Q: The target is the DNA-binding transcriptional regulator YhcF (GntR family): MIIEVEPRGPLPPYEQIRRQILALVVSGELAPGARLPTIRQLSGDLNVAPNTVARAFRELEAVGVLSSRRRHGTSVTDDAREHARAALSGAAPPPAAGTAPPTRPPDLEEAARAFTAHAHGLGHGLDEALEAVRRSW

The starting minibinder is: NDDDDDDDDEDDFYSKLARQQEYYSKRFTRLVESILALIDMDAGEAKKALKKLEKLHDAISGSAAFSYEDYKKIHPIFKFTKAILENKIKANQ

This is the structural model for those sequences.
């Protein structure tokens, strides 16, 4: 099972984990009845806090993809694939590599970069750009 | 109901997260406001502010405290404020 977490990305780490487990279930890499690593094992492997993994697992349980039992740990449910497909259909798929459309709604970073670049192209200094932002805030 | 007795750990889990989210949200808002109020910040001040901003954002991400919906509002503000600070650092290099 391969999961990657970007700690400063646009998705919180628990959402990144949740989506990647959903994808592994849909692909069949995590089959019904498969046991997941413990929260401690996975948090150690991913270098994230245990509550990050715990929240991801609780959300996956809530939608019927995972089931936890005392002494048996956490495993993939029999109906997990159907539930995982439903959960993923509510999330935007990642764009194709190198062809990401500029249609994503508001990303303040993109807006800030565009504004800053435009102001510099017009000869405005950083202080002028910041003052304009503050007046609009 | 006796069935609800087994939910004590889950209620405690989300209650702690909600309290952590409120705590971090207030600190994030105050830090961003203080940064934006310092228009004439020099590069040294900007470097210190950037470290504080990144450390707070790392705590927010690592705590798992924010709902996805609220994190979506915080992350763009973090990126915008970071870009402002980085520009001040470059301009005084």
């Amino acid at each position: 099972m391969i999961i990657e977490v970007e700690p400063r990305g646009p998705l919180p780490p628990y959402e990144q984990i949740r989506r990647q487990i959903l994808a592994l279930v849909v692909s069949g890499e995590l089959a019904p009845g498969a046991r997941l690593p413990t929260i401690r094992q996975l948090s150690g492997d991913l270098n994230v806090a245990p509550n990050t993994v715990a929240r991801a697992f609780r959300e996956l349980e809530a939608v019927g993809v995972l089931s936890s039992r005392r002494r048996h740990g956490t495993s993939v449910t029999d109906d997990a694939r159907e539930h995982a497909r439903a959960a993923l259909s509510g999330a935007a798929p990642p764009p194709a590599a190198g062809t990401a459309p500029p249609t994503r709604p508001p990303d303040l970073e993109e807006a800030a970069r565009a504004f800053t670049a435009h102001a510099h192209g017009l000869g405005h200094g950083l202080d002028e750009a910041l003052e304009a932002v503050r007046r609009s805030w | 109901n006796d069935d609800d007795d087994d939910d004590d750990d889950e209620d405690d889990f989300y209650s702690k997260l909600a309290r952590q989210q409120e705590y971090y949200s207030k600190r994030f808002t105050r830090l961003v406001e203080s940064i934006l109020a310092l228009i004439d910040m020099d590069a040294g001040e900007a470097k210190k502010a950037l470290k504080k901003l990144e450390k707070l954002h790392d705590a927010i991400s690592g705590s798992a405290a924010f709902s996805y919906e609220d994190y979506k509002k915080i992350h763009p503000i973090f990126k915008f404020t970071k870009a402002i600070l980085e520009n001040k650092i470059k301009a005084n290099q």

A: Every structure here, and every gain, loss or lack of change, is a computational estimate rather than a measurement.

Q: What does the first round, p.Glu10Lys/p.Leu17Phe/p.Ser61Thr, do to the binder?

A: Predicted affinity falls sharply, and no reliable complex emerges. Lys10 may repel the target's Arg58, with which Glu10 forms a salt bridge. Thr61 adds a branch where Ser61 meets target Pro7 and Pro13, and Phe17 enlarges a marginal contact. The starting design remains the running best.

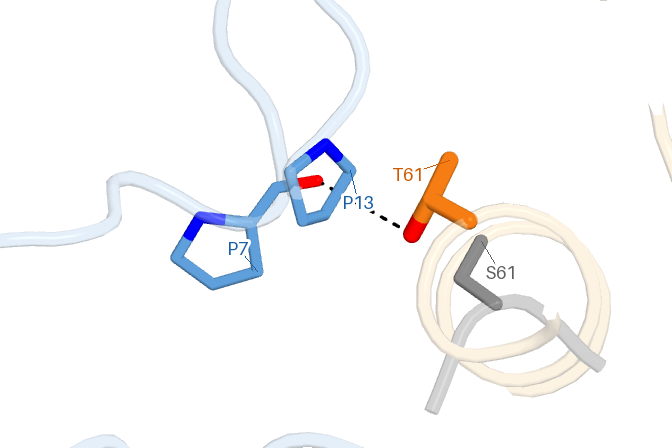
The p.Ser61Thr site near target Pro7 and Pro13, with the old side chain gray, the new one orange and target residues blue. The close-ups each come from a single predicted structure, whose polar contacts are dashed; the text goes by what most predictions agree on, which may be fewer bonds.

Q: What about p.Tyr68Trp/p.Tyr71Gly/p.Phe80Val?

A: It badly underperforms in silico, with no dependable placement. The binder's Tyr68 and Tyr71, in helix 3, cover target Leu11 and Pro12, while its Phe80 lies against target Ala112 and Val133. Rings pack well against prolines, so stripping one from position 71 is a plausible cause.

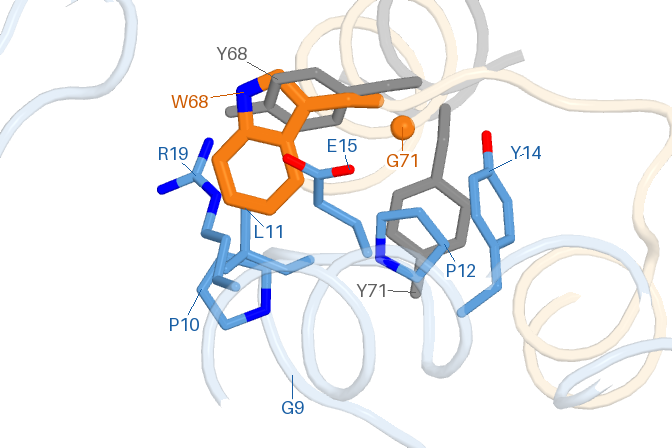
The p.Tyr68Trp/p.Tyr71Gly variant overlaid on the earlier pose, with target Gly9 to Pro12, Tyr14 and Arg19.

Q: And p.Phe13Leu/p.Glu54Pro/p.Ile77Val?

A: By the model, it is far less likely to bind, and its position is uncertain. Leu13 offers less surface than Phe13 to the target's Ala54, Arg55 and Arg58. Pro54 gives up a salt bridge to target Arg8 and may distort helix 2. Ile77 has no lasting contact to lose.

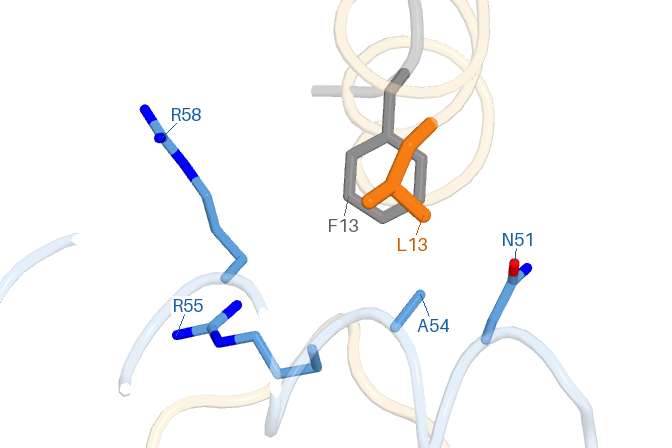
The p.Phe13Leu site with target Asn51, Ala54, Arg55 and Arg58.

Q: How does p.Glu10Tyr/p.Asp58Glu/p.Ala64Thr fare?

A: It is computed to be strongly unfavorable and finds no clear pose. Glu10 loses its charge, and the acid at 58, paired with target Arg8, lengthens. Threonine may crowd the loop where Ala64 nestles against target Thr52 and Arg55, but the effects cannot be separated.

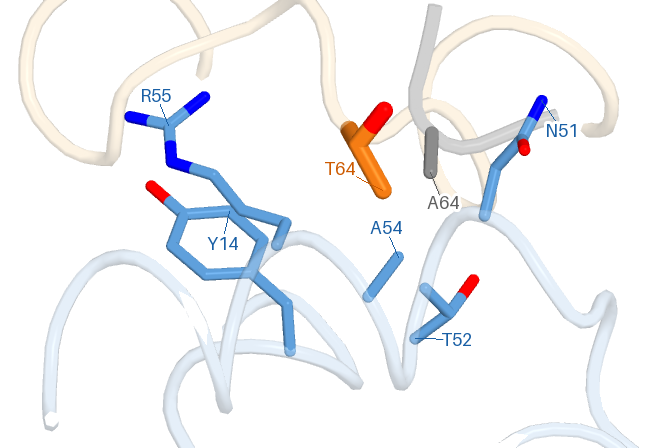
The p.Ala64Thr site with target Tyr14, Asn51, Thr52, Ala54 and Arg55.

Q: What follows from p.Tyr14Asp/p.Ala64Asn?

A: A steep fall in predicted affinity, with the binding geometry unresolved. The binder's Tyr14 only grazes target Arg55, Arg58 and Glu59, whereas Ala64 hydrogen-bonds to Arg55 through its backbone. Enlarging residue 64 is again a suspect.

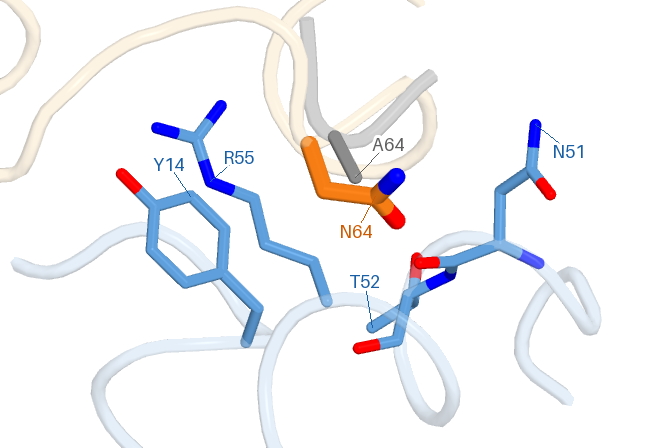
The p.Ala64Asn variant superposed on the earlier pose, with target Tyr14, Asn51, Thr52 and Arg55.

Q: And p.Leu17Glu/p.Tyr71Trp/p.Lys88Phe?

A: This combination underperforms heavily in silico and cannot be placed with confidence. Glu17 puts a charge in helix 1 near target Asn51 and Arg55, Trp71 enlarges the ring over target Pro10 to Pro12, and Phe88 replaces a lysine with no regular partner. The contacts do not single out a cause.

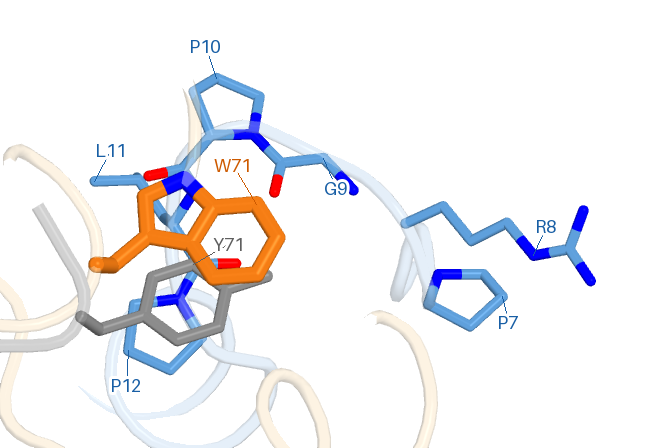
The p.Tyr71Trp variant laid over the earlier pose, with target Pro7 to Pro12.

Q: What happens with p.Phe13Trp/p.Asp58Trp/p.His75Ile?

A: The model makes binding much less likely and offers no trustworthy arrangement. Trp58 cannot form a salt bridge with target Arg8, and isoleucine cannot reproduce the hydrogen bond from His75 to the target's Gly9 backbone. Trp13 also adds bulk. The starting design still stands.

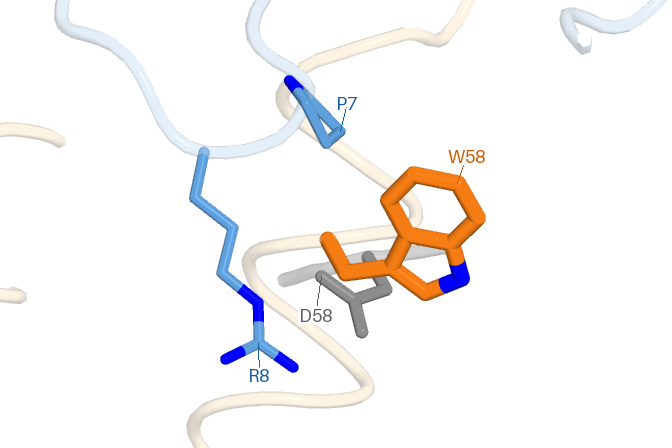
The p.Asp58Trp variant set on the earlier pose, with target Pro7 and Arg8.

Q: How does p.Asp9Thr/p.Glu10Pro/p.Ser61Ala compare?

A: Predicted affinity rises sharply, making this the running best. The binder shifts, and residues 9 and 10 let go of target Arg58, so that salt bridge is dispensable here. Ala61 loses the hydrogen bond to the target's Pro7 backbone but still rests on Pro13. A small nonpolar group may suit that spot, and proline may help start helix 1, though neither is tested alone.

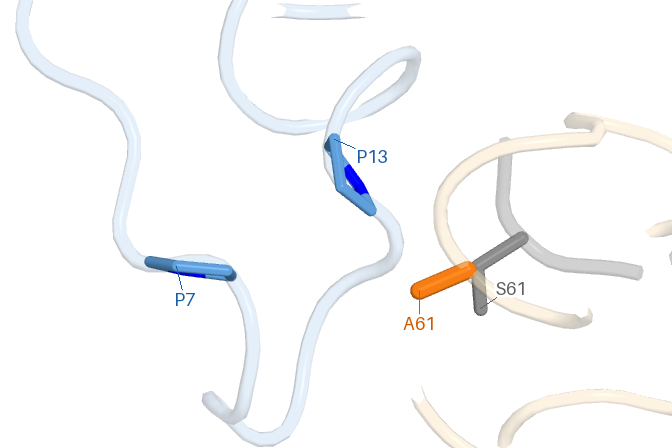
The p.Ser61Ala site with target Pro7 and Pro13.

Q: What about p.His57Phe/p.Ile77Thr?

A: It outperforms the running best in silico and takes its place. Phe57 lies against target Arg8 as histidine does, perhaps making a better partner for arginine's flat, charged tip. Thr77 drops a faint contact with target His118, and the binder's His75 gains a hydrogen bond to the Arg8 backbone.

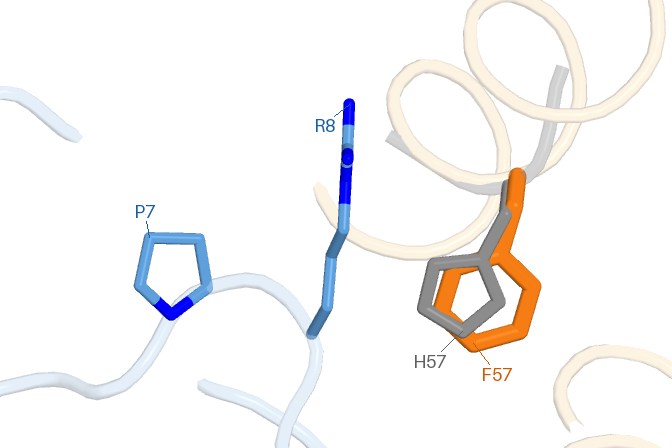
The p.His57Phe site with target Pro7 and Arg8.

Q: And p.Tyr71Met/p.Pro76Thr?

A: The pair is computed to be highly unfavorable, leaving the pose in doubt. Methionine has neither the ring that covers target Pro10 to Pro12 nor a donor for the Gly9 backbone. Pro76 has no persistent contact, though replacing it could alter helix 3.

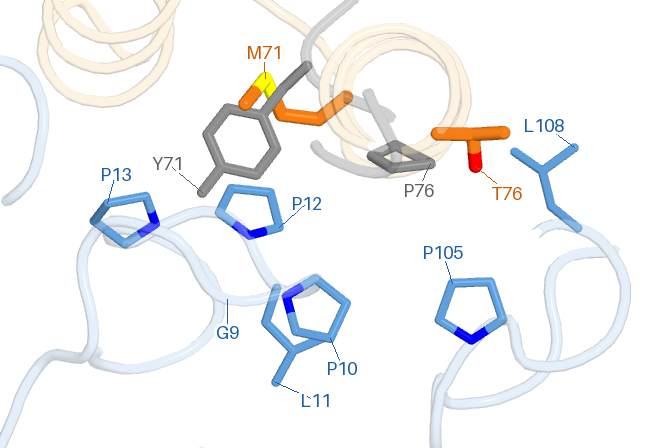
The p.Tyr71Met/p.Pro76Thr sites with target Gly9 to Pro13, Pro105 and Leu108.

Q: What does p.Ile39Leu/p.Ala61Leu/p.Ala64Lys do?

A: Predicted affinity plunges, and no convincing complex forms. The swap at 39, beside target Arg135, is conservative. The others put long side chains where alanines sit against target Pro13 (residue 61) and Asn51 and Arg55 (residue 64), which suggests crowding.

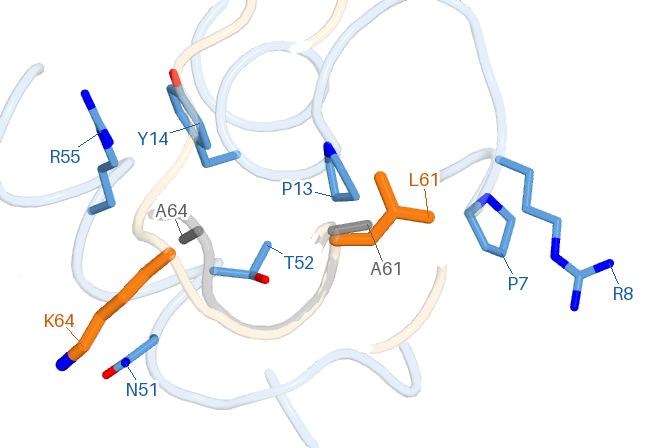
The p.Ala61Leu/p.Ala64Lys variant overlaid on the earlier pose, with target Pro13, Asn51, Arg55 and neighbors.

Q: And p.Asp7Ser/p.Lys88Gln?

A: Predicted affinity is essentially unchanged, and the running best stays. Residue 7 holds no lasting contact in either form, and Gln88 gives up only a brush with target Ser136.

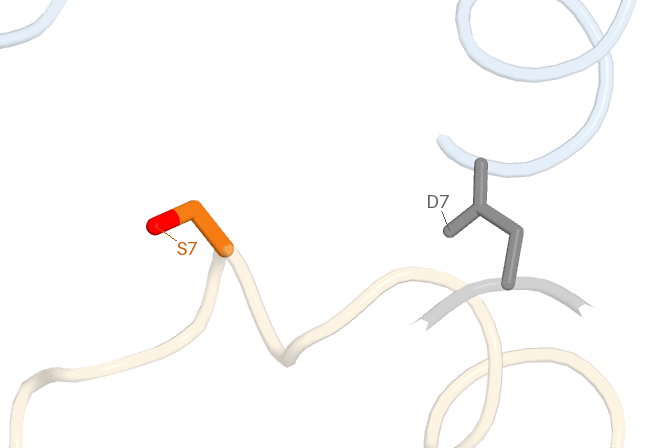
The p.Asp7Ser site, with the old binder laid onto the new pose and no target residue close enough to draw.

Q: How does p.Phe57Leu/p.Phe66Ile/p.Phe80Tyr turn out?

A: It underperforms in silico and is set aside. Leu57 still touches target Arg8, but Tyr80 leaves target Phe115. Ile66 keeps its backbone hydrogen bond to target Tyr14 while losing that to Arg55, and the binder's Gly62 loses its bond to target Thr52. The cost may be shared.

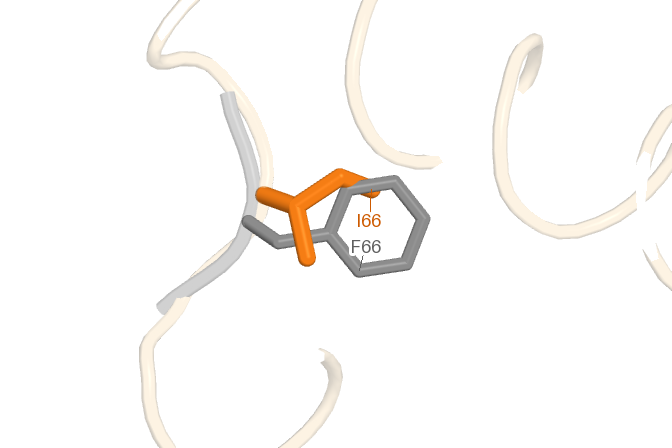
The p.Phe66Ile site, with the old binder superposed on the new pose and no target residue in drawing range.

Q: What about p.Asp7Trp/p.Tyr71Gln?

A: It is far less likely to bind, by the model, with no settled pose. Asp7 has no stable target contact, so the likelier cause is again the missing ring at 71, over target Pro10 to Pro12.

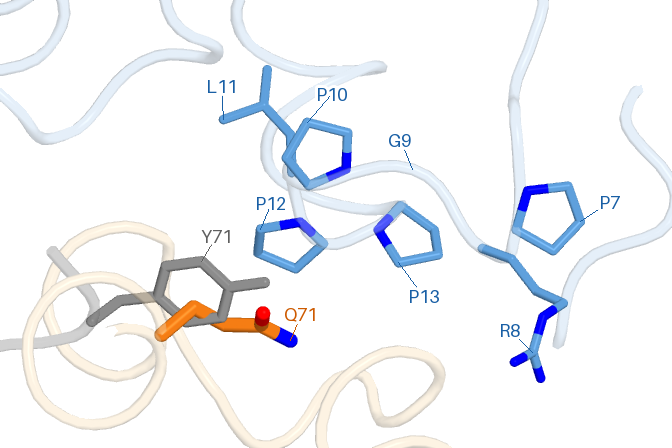
The p.Tyr71Gln site with target Pro7 to Pro13.

Q: And p.Lys16Met/p.Gly62Asp/p.Tyr71Trp?

A: This is computed to be favorable and becomes the running best. In a shifted pose, Trp71 keeps the hydrogen bond to the target's Gly9 backbone and covers Leu11 to Pro13. Asp62 trades a backbone bond to target Thr52 for packing on Ala49, and Met16 skims target Asn51. The binder's Ser63 gains a backbone bond to Asn51, while its Phe66 loses one to target Tyr14. Trp71 also appears in the much poorer sixth round, so the accompanying mutations or the background evidently matter.

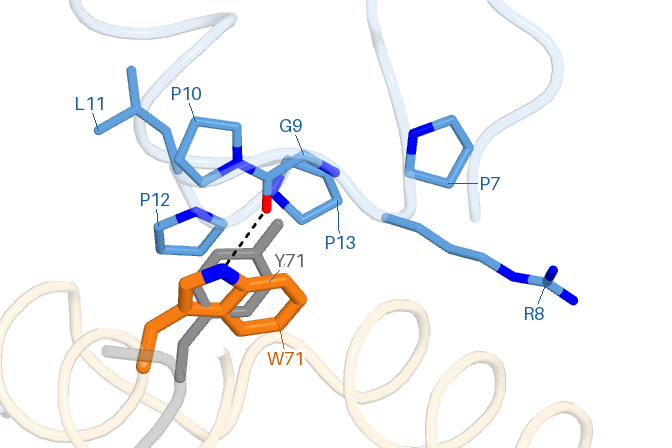
The p.Tyr71Trp site with target Pro7 to Pro13.

Q: What comes of p.Tyr68Phe/p.Lys82Arg?

A: It performs about equally in silico and is not kept. Phe68 preserves the packing on target Leu11 and Pro12 and the backbone bond to Tyr14, so the hydroxyl seems expendable. Arg82, like lysine, leaves a positive charge near target Arg8.

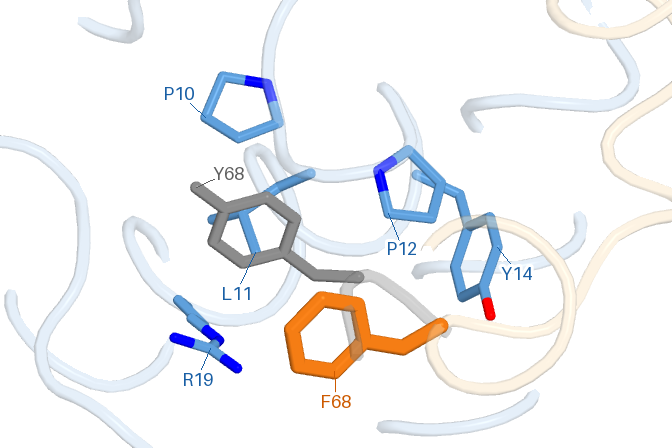
The p.Tyr68Phe site with target Pro10 to Pro12, Tyr14 and Arg19.

Q: And p.Lys73Arg/p.Phe80Leu?

A: It is computed to be roughly neutral, so the running best holds. Residue 73 stays clear of the target. Leu80 loses the packing on target Phe115 and Val133, while the binder's Phe66 regains its backbone bond to target Tyr14. Either these offset each other or that packing contributes little.

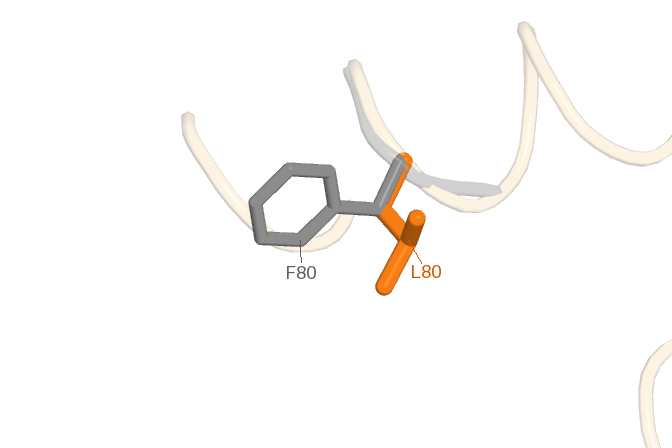
The p.Phe80Leu site, with the old binder placed on the new pose and no target residue near enough to show.

Q: Which design is best overall?

A: The one carrying p.Asp9Thr/p.Glu10Pro/p.Lys16Met/p.His57Phe/p.Ser61Ala/p.Gly62Asp/p.Tyr71Trp/p.Ile77Thr, which far outperforms the start in silico and has a confidently modelled interface: NDDDDDDDTPDDFYSMLARQQEYYSKRFTRLVESILALIDMDAGEAKKALKKLEKLFDAIADSAAFSYEDWKKIHPTFKFTKAILENKIKANQ

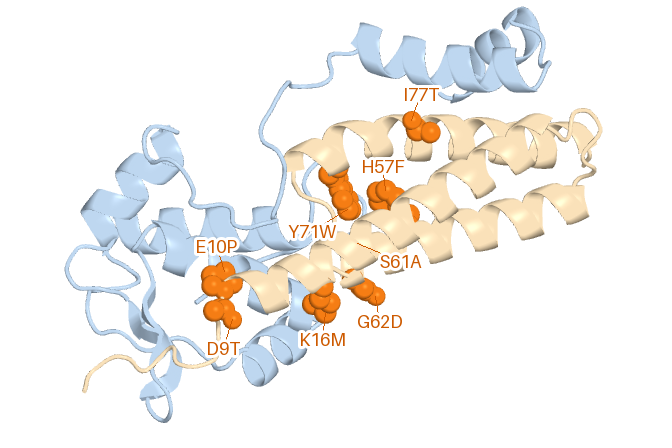
The whole final complex, with the target pale blue, the binder pale orange and side chains that differ from the start as orange spheres.

Q: So what does this target want from a binder?

A: The predictions favor rings along the target's proline-rich stretch from Gly9 to Pro13: tyrosine or phenylalanine at binder position 68, and tyrosine or tryptophan at 71, which, like His75, can hydrogen-bond to the target backbone. Around target Arg8, they favor the binder's acidic Glu54 and Asp58, with Phe57 alongside. Small residues suit 61 and 64, facing target Pro13 and Asn51/Arg55 respectively, while the binder's Phe13 covers target Ala54, Arg55 and Arg58. Binder Leu36, Phe80 and Ile84 also meet target Phe115, though Phe80 appears replaceable.

They argue against removing the ring at 71, enlarging 61 or 64, or giving up the acids beside Arg8. Because the mutations come in groups, these preferences for individual positions remain inferences.